# Editing a nanobody against profilin-5-like from Centruroides

The target, profilin-5-like from Centruroides: MSWSQYVTRLTNIPVGQGKCIFAAFHNLSDGKCFAQEPSRSPNVSPEEIKCIKRGFNSPGILFTSGVTLKGLRFVYLTSIDNTILARKRNLGCVIIKCPKLHAVLIGIYSCNETVNNVFKQMAEIVESCNYPSI

The starting nanobody, numbered sequentially like the target: QVQLQESGGGLVQAGGSLRLSCAASGTTVSIADPGWYRQAPGKEREFVATIFRGGRTYYADSVKGRFTISRDNAKNTVYLQMNSLKPEDTAVYYCAVFDRRYGLTEYWGQGTQVTVSS

Here is the predicted structure of the unmutated complex.
């Protein structure tokens, strides 16, 4: 399955089952997007990815800076393993580091979804990317 | 199931103090990153304080030096001591915990109203 198909799958999940309204893969080295859905939506910028990268290394800084995606500042909540959680009004985000790809998967969801369902859908994709079946 | 019960809100004059409590069941606050958030009328919910992994505390700049987060593991309860209260601290205060034992789940309390009169 291509990276484009993965982000399309996240945005096509039924409402209430972990649907993302936006999903993207970004390279951690240069911060550039290599798949996103909707394809015409503004990108998360390389500078925003750089801040996320620092946040994975030193999560406490995110309580002060927040987590910014597409110019929107989310309130940082917590990091668990390779995952950052943040919230803004009726939106939430889940950001999962994909170590073997040297990348991150970003999902933005609306408040009619639970973070658990969004995380589970995204984590399955990250697992497929990191440990493909032989 | 995780359940959160907040208490200790109320009306207080500026310069006064309140202590908020958040009693948790179904998870232990020592392994879940408990935190306090607040929402004033017409404003977005904002971060107030958290006890992060390893026991390290973080505070919003607007409350540093005035508010103290703590926990009592025997009572499975998180506290927010609020001193030197200002009218701009008026908000509904929510506790939250993040539990990874059964996936990655956020739990929020119902909120407690804090009103600071001038």
């Amino acid at each position: 399955m291509s990276w484009s198909q993965y982000v399309t799958r996240l945005t096509n999940i039924p409402v209430g089952q972990g649907k993302c309204i936006f999903a993207a893969f970004h390279n951690l080295s240069d911060g550039k997007c290599f798949a996103q859905e909707p394809s015409r939506s503004p990108n998360v910028s390389p500078e925003e990815i750089k801040c996320i990268k620092r946040g994975f290394n030193s999560p406490g800084i995110l309580f002060t800076s927040g987590v910014t995606l597409k110019g929107l500042r989310f309130v940082y909540l917590t990091s668990i393993d390779n995952t950052i959680l943040a919230r803004k009004r009726n939106l939430g985000c889940v950001i999962i580091k994909c170590p073997k790809l040297h990348a991150v998967l970003i999902g933005i969801y609306s408040c009619n979804e639970t973070v658990n369902n969004v995380f589970k859908q995204m984590a399955e994709i990250v697992e497929s990317c990191n440990y493909p079946s032989i | 199931q995780v359940q959160l019960q907040e208490s200790g809100g109320g009306l207080v004059q500026a310069g006064g103090s309140l202590r908020l409590s958040c009693a948790a069941s179904g998870t232990t606050v020592s392994i879940a990153d408990p935190g306090w958030y607040r929402q004033a009328p017409g404003k977005e919910r904002e971060f107030v304080a958290t006890i992060f992994r390893g026991g390290r505390t973080y505070y919003a700049d607007s409350v540093k030096g005035r508010f103290t987060i703590s926990r009592d593991n025997a009572k499975n309860t998180v506290y927010l001591q609020m001193n030197s209260l200002k009218p701009e601290d008026t908000a509904v205060y929510y506790c939250a915990v993040f539990d990874r034992r059964y996936g990655l789940t956020e739990y929020w309390g119902q909120g407690t109203q804090v009103t600071v009169s001038s």

All structures and binding outcomes here come from computation, and none has been measured.

## Phe52Trp

Phe52Trp, in the binder's CDR2, is expected to enhance affinity greatly. The phenylalanine lies against target Pro59, Phe63 and Thr78; tryptophan keeps these contacts and also reaches Tyr76 and Ser79. Its larger ring probably covers this partly aromatic surface more completely. This becomes the best design so far.

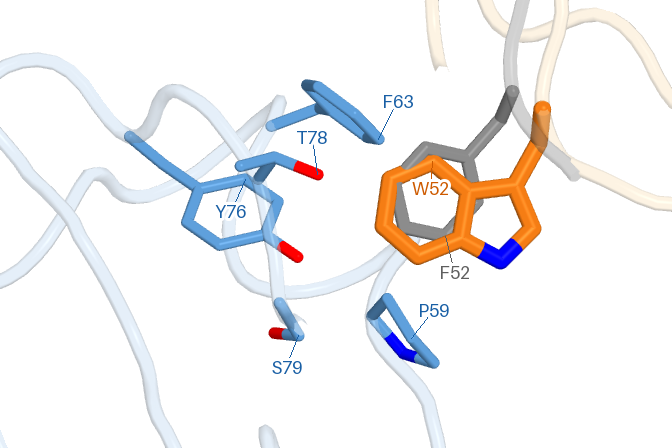
Phe52Trp beside target Pro59, Phe63, Tyr76, Thr78 and Ser79, with the old side chain gray, the new one orange and target residues blue. These views use one predicted model apiece and draw its polar contacts as dashes; only those that persist from model to model count as bonds in the text.

## Leu104Phe

Predicted affinity is lower with Leu104Phe in CDR3. Leucine nestles against target Ile80, Leu85 and Phe119 while its backbone hydrogen-bonds to Asn116. Phenylalanine adds target Thr83 but loses the bond between the two backbones, suggesting that the ring displaces the loop. Leucine stays.

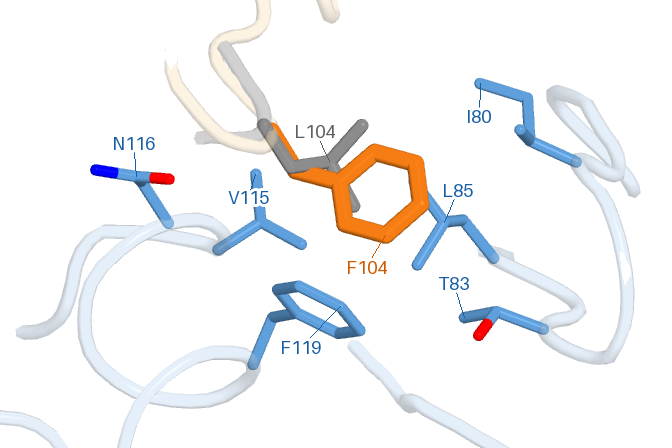
Leu104Phe with target Ile80, Thr83, Leu85, Val115, Asn116 and Phe119.

## Arg53Ala + Tyr102Gly

Arg53Ala + Tyr102Gly is computed to be unfavorable and is set aside. In CDR2, Arg53 gives up a hydrogen bond to the backbone of target Ser79; in CDR3, Tyr102 loses glancing contacts with target Asn116 and Lys120. Neither replacement holds a steady contact, and either could be responsible.

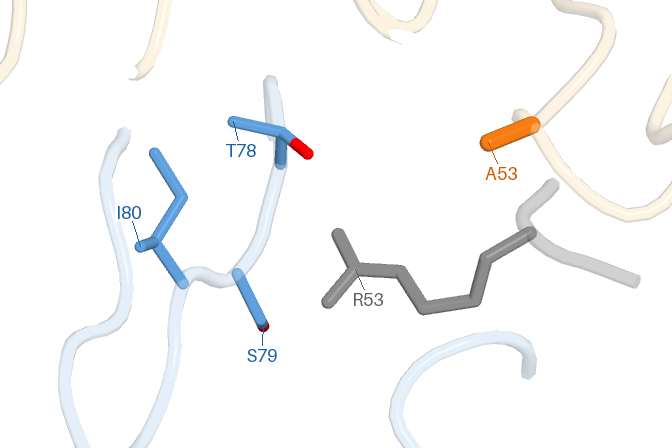
Arg53Ala near target Thr78, Ser79 and Ile80.

## Thr50Ile

Thr50Ile, in CDR2, is predicted to be severely damaging. Both side chains rest on target Phe63, so the contacts do not explain the drop. Perhaps the bulkier isoleucine crowds a snug site. Threonine is retained.

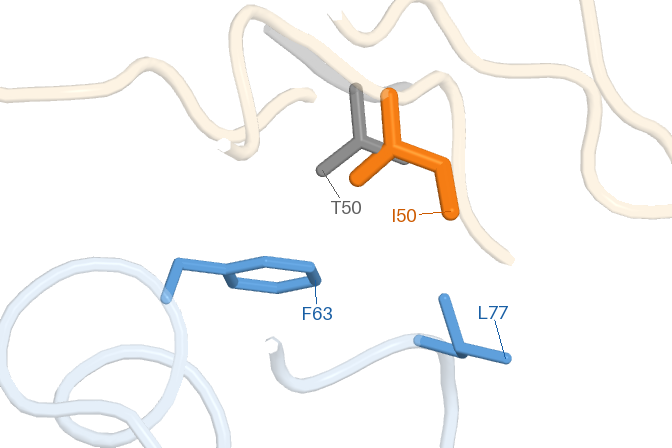
Thr50Ile with target Phe63 and Leu77.

## Asp99Thr + Thr105Asn

The CDR3 pair Asp99Thr + Thr105Asn is superior by the score and joins Trp52 in the best design so far. Asp99 has no stable partner, whereas threonine grazes target Ile80. Asn105 brushes target Val115 as well as Asn116, which Thr105 already skims.

Elsewhere, the binder's framework Tyr37 gains a hydrogen bond to the backbone of target Leu77, and its Arg53 loses the one to target Ser79. The binder may be settling slightly differently, but neither edit can be credited alone.

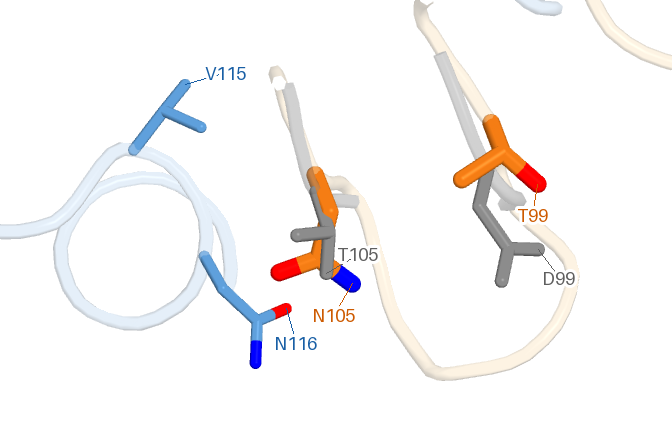
Asp99Thr + Thr105Asn with target Val115 and Asn116.

## Trp52Tyr + Gly103Met

With Trp52Tyr + Gly103Met, predicted affinity is much lower, and both edits are dropped. Tyrosine loses target Pro59 and only skims Phe63 and Tyr76, against which tryptophan sits firmly. In CDR3, methionine makes fuller contact with target Asn116 than glycine does. The smaller ring is a likely culprit, though losing glycine's backbone freedom could also matter.

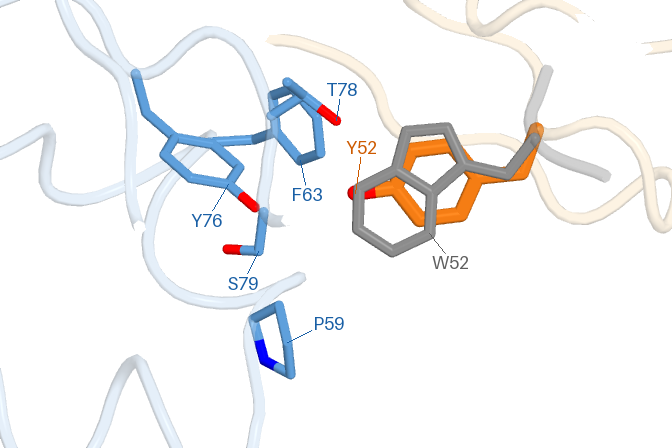
Trp52Tyr with target Pro59, Phe63, Tyr76, Thr78 and Ser79.

## Ile31Thr + Pro34Val

Ile31Thr + Pro34Val, both in CDR1, is predicted to be advantageous, and the pair is carried into the best design so far. Neither position touches the target steadily before or after, so contacts offer no explanation. An indirect effect on the loop bearing the binder's Asp33 is possible.

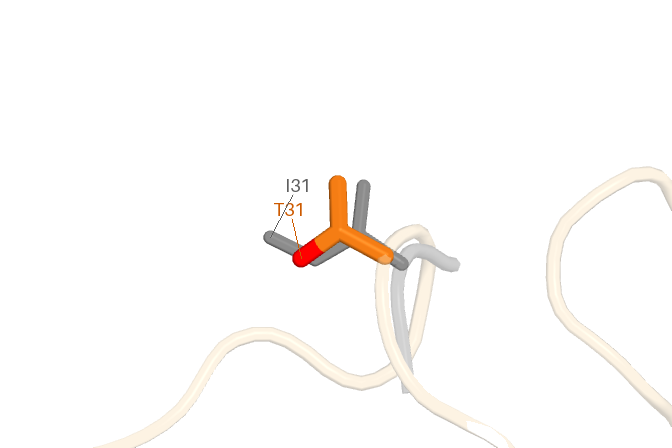
Ile31Thr, with no target residue close enough to be drawn.

## Tyr58Asn + Leu104Tyr

Tyr58Asn + Leu104Tyr is expected to reduce affinity sharply and is not kept. In CDR2, Tyr58 spans target Gly60 and Phe63, while asparagine reaches only Phe63. Tyr104 behaves like the earlier phenylalanine, adding target Thr83 but losing the backbone-to-backbone bond with Asn116.

The binder's Trp52 also leaves target Pro59, and its Arg100 leaves target Phe119. Both ends of the interface seem to suffer, although the blame cannot be divided.

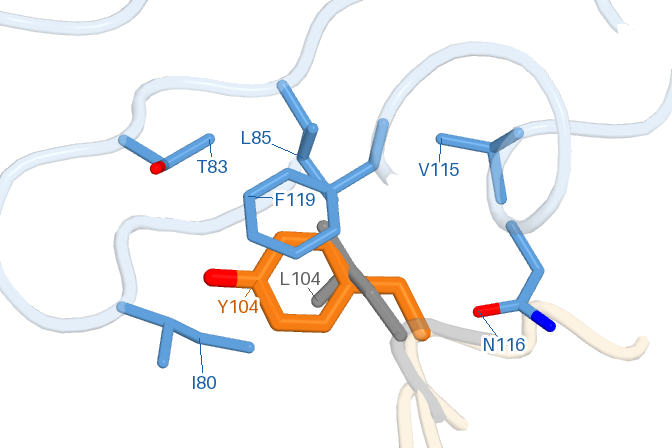
Leu104Tyr with target Ile80, Thr83, Leu85, Val115, Asn116 and Phe119.

## Phe98Ile + Gly103Leu

In CDR3, Phe98Ile + Gly103Leu is inferior by the score. Isoleucine keeps phenylalanine's contacts with target Leu77 and Thr78, and leucine presses on target Asn116, which glycine only grazes.

The binder's Trp52, Leu104 and Glu106 pick up contacts, but its Tyr37 loses the hydrogen bond to target Leu77, and its Arg100 loses both a salt bridge to target Asp81 and contact with Phe119. The added packing apparently does not repay these losses. Neither edit is adopted.

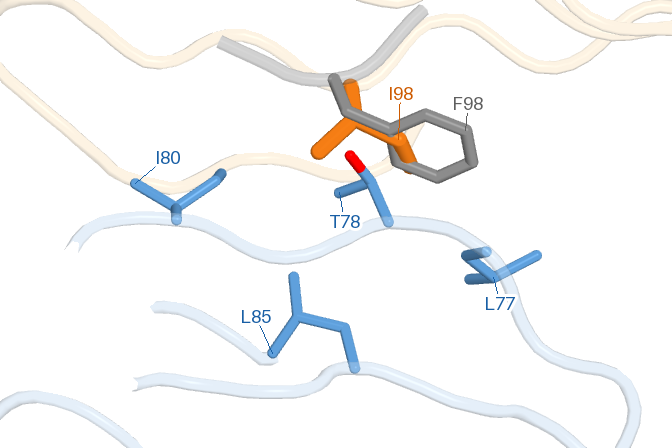
Phe98Ile with target Leu77, Thr78, Ile80 and Leu85.

## Trp52Phe + Asn105Thr

Trp52Phe + Asn105Thr, which restores two starting residues, is computed to be strongly unfavorable. Phenylalanine holds target Pro59 and Phe63 but no longer reaches Tyr76. Threonine, like asparagine, lies against target Asn116, and the binder's Leu104 gains target Thr83. The result fits the advantage of tryptophan seen in isolation, though position 105 may contribute. Trp52 and Asn105 remain.

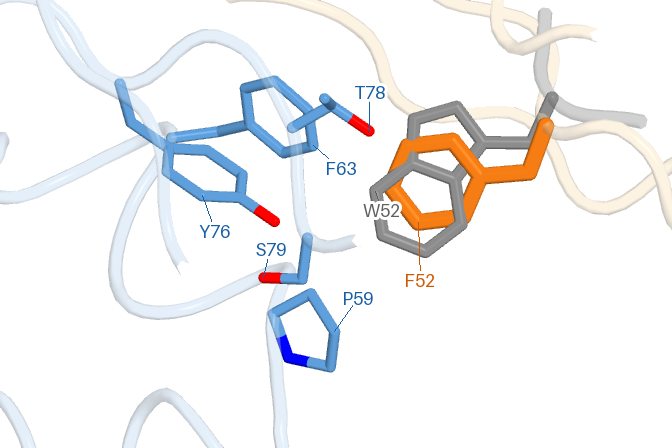
Trp52Phe with target Pro59, Phe63, Tyr76, Thr78 and Ser79.

## Arg53Tyr + Glu106Ala

Predicted affinity falls with Arg53Tyr + Glu106Ala, so the best design so far stands. Arg53 by now leans on target Ile80, whereas tyrosine finds no steady partner. In CDR3, alanine loses glutamate's salt bridge to target Arg87 and most of its contact with Val115.

The binder's Leu104 gains target Val115, while its Arg100 loses target Phe119. The broken charge pair is a plausible cost, but it is not tested alone.

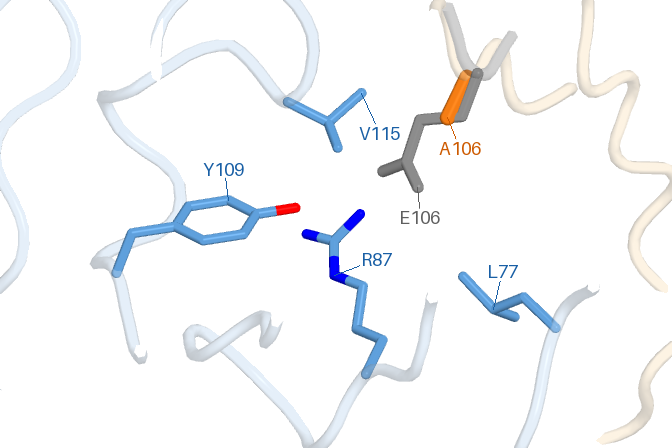
Glu106Ala with target Leu77, Arg87, Tyr109 and Val115.

## Asp33Leu

The CDR1 edit Asp33Leu is predicted to be damaging. Aspartate hydrogen-bonds to target Thr78; leucine cannot, and settles against target Ile80 instead. That nonpolar contact seems a poor exchange for a well-placed polar one, and aspartate stays.

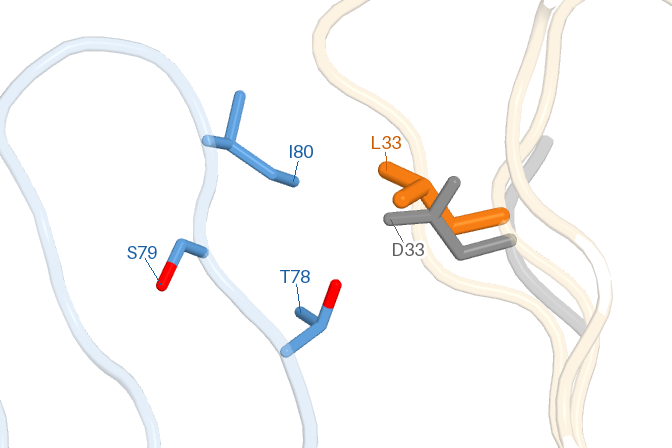
Asp33Leu with target Thr78, Ser79 and Ile80.

## Thr50Ser + Asn105Gly

Thr50Ser + Asn105Gly is predicted to be tolerated, with essentially no change, and does not displace the best design so far. Serine still meets target Phe63. Glycine gives up asparagine's contact with target Asn116 and only brushes Val115. The binder's Trp52 gains target Thr78 as its Glu106 loses target Val115. Both positions appear to accept smaller residues, unless the effects cancel.

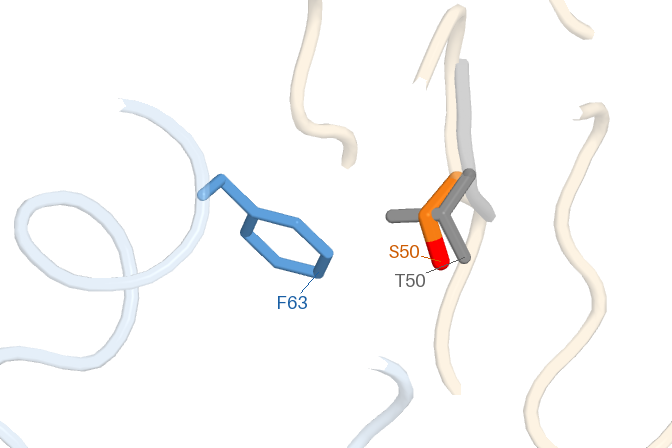
Thr50Ser beside target Phe63.

## Asp33Gln

Asp33Gln is expected to reduce affinity and is left behind. Glutamine keeps the hydrogen bond to target Thr78, rests against that residue, and adds a bond to the backbone of Leu77. However, the binder's Tyr37 loses its own bond to that backbone, and its Trp52 loses target Tyr76. The longer side chain may be gaining contacts at its neighbors' expense.

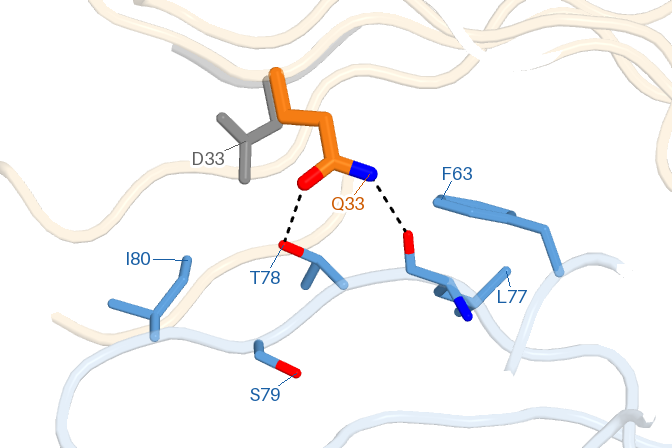
Asp33Gln with target Phe63, Leu77, Thr78, Ser79 and Ile80.

## Asn105Ile

Asn105Ile is far inferior by the score and is discarded. Asparagine lies against target Asn116, while isoleucine makes no lasting contact. Since glycine also gives up that contact in a tolerated design, its loss alone is an unlikely explanation. A bulky, beta-branched side chain may instead disturb the loop next to the binder's Leu104.

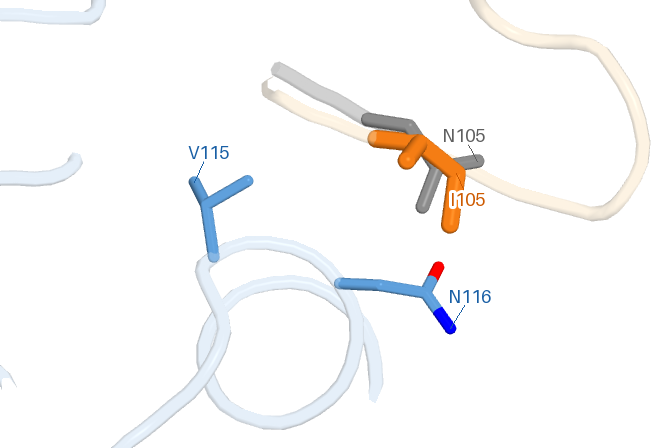
Asn105Ile with target Val115 and Asn116.

## The final design

The best design overall carries Ile31Thr + Pro34Val + Phe52Trp + Asp99Thr + Thr105Asn. Its predicted affinity is much higher than that of the start, and its interface is modelled with confidence.

Its sequence: QVQLQESGGGLVQAGGSLRLSCAASGTTVSTADVGWYRQAPGKEREFVATIWRGGRTYYADSVKGRFTISRDNAKNTVYLQMNSLKPEDTAVYYCAVFTRRYGLNEYWGQGTQVTVSS

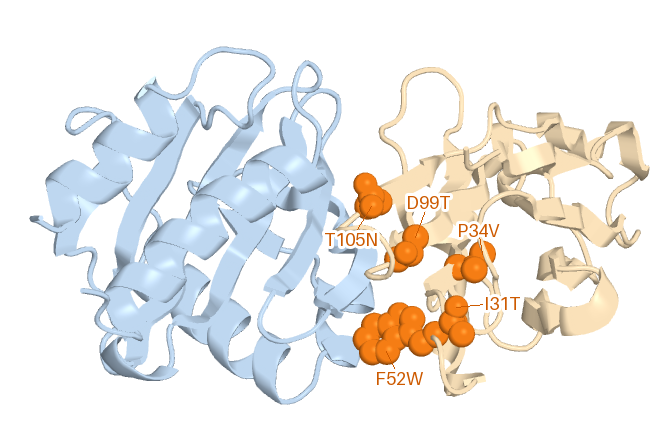
The final complex, with the target pale blue, the binder pale orange and side chains that differ from the start as orange spheres.

## What this target wants from a binder

The predictions favor aromatic cover around target Pro59, Phe63 and Tyr76. Tryptophan at binder position 52 is the clearest gain, flanked by Phe47, Tyr58 and a small residue at 50. The binder's Tyr37, Phe98 and Trp108 cover target Leu77. At binder position 104, leucine suits target Ile80, Leu85 and Phe119 while preserving the backbone pairing with Asn116.

The favored models also keep polar partners matched: binder Asp33 with target Thr78, binder Tyr37 with the target's Leu77 backbone, binder Arg100 with target Asp81, binder Glu106 with target Arg87, and the binder's untested Glu44 with target Lys88 and Arg89. The binder pairs Thr31 with Val34 and Thr99 with Asn105 help, each only shown as a pair.

In the binder, the predictions argue against isoleucine at 50 or 105, a smaller ring at 52, an aromatic at 104, and leucine or glutamine at 33. With less certainty, they favor keeping Arg53, Tyr102 and Gly103. Extra contacts tend not to pay when they cost an existing hydrogen bond or salt bridge.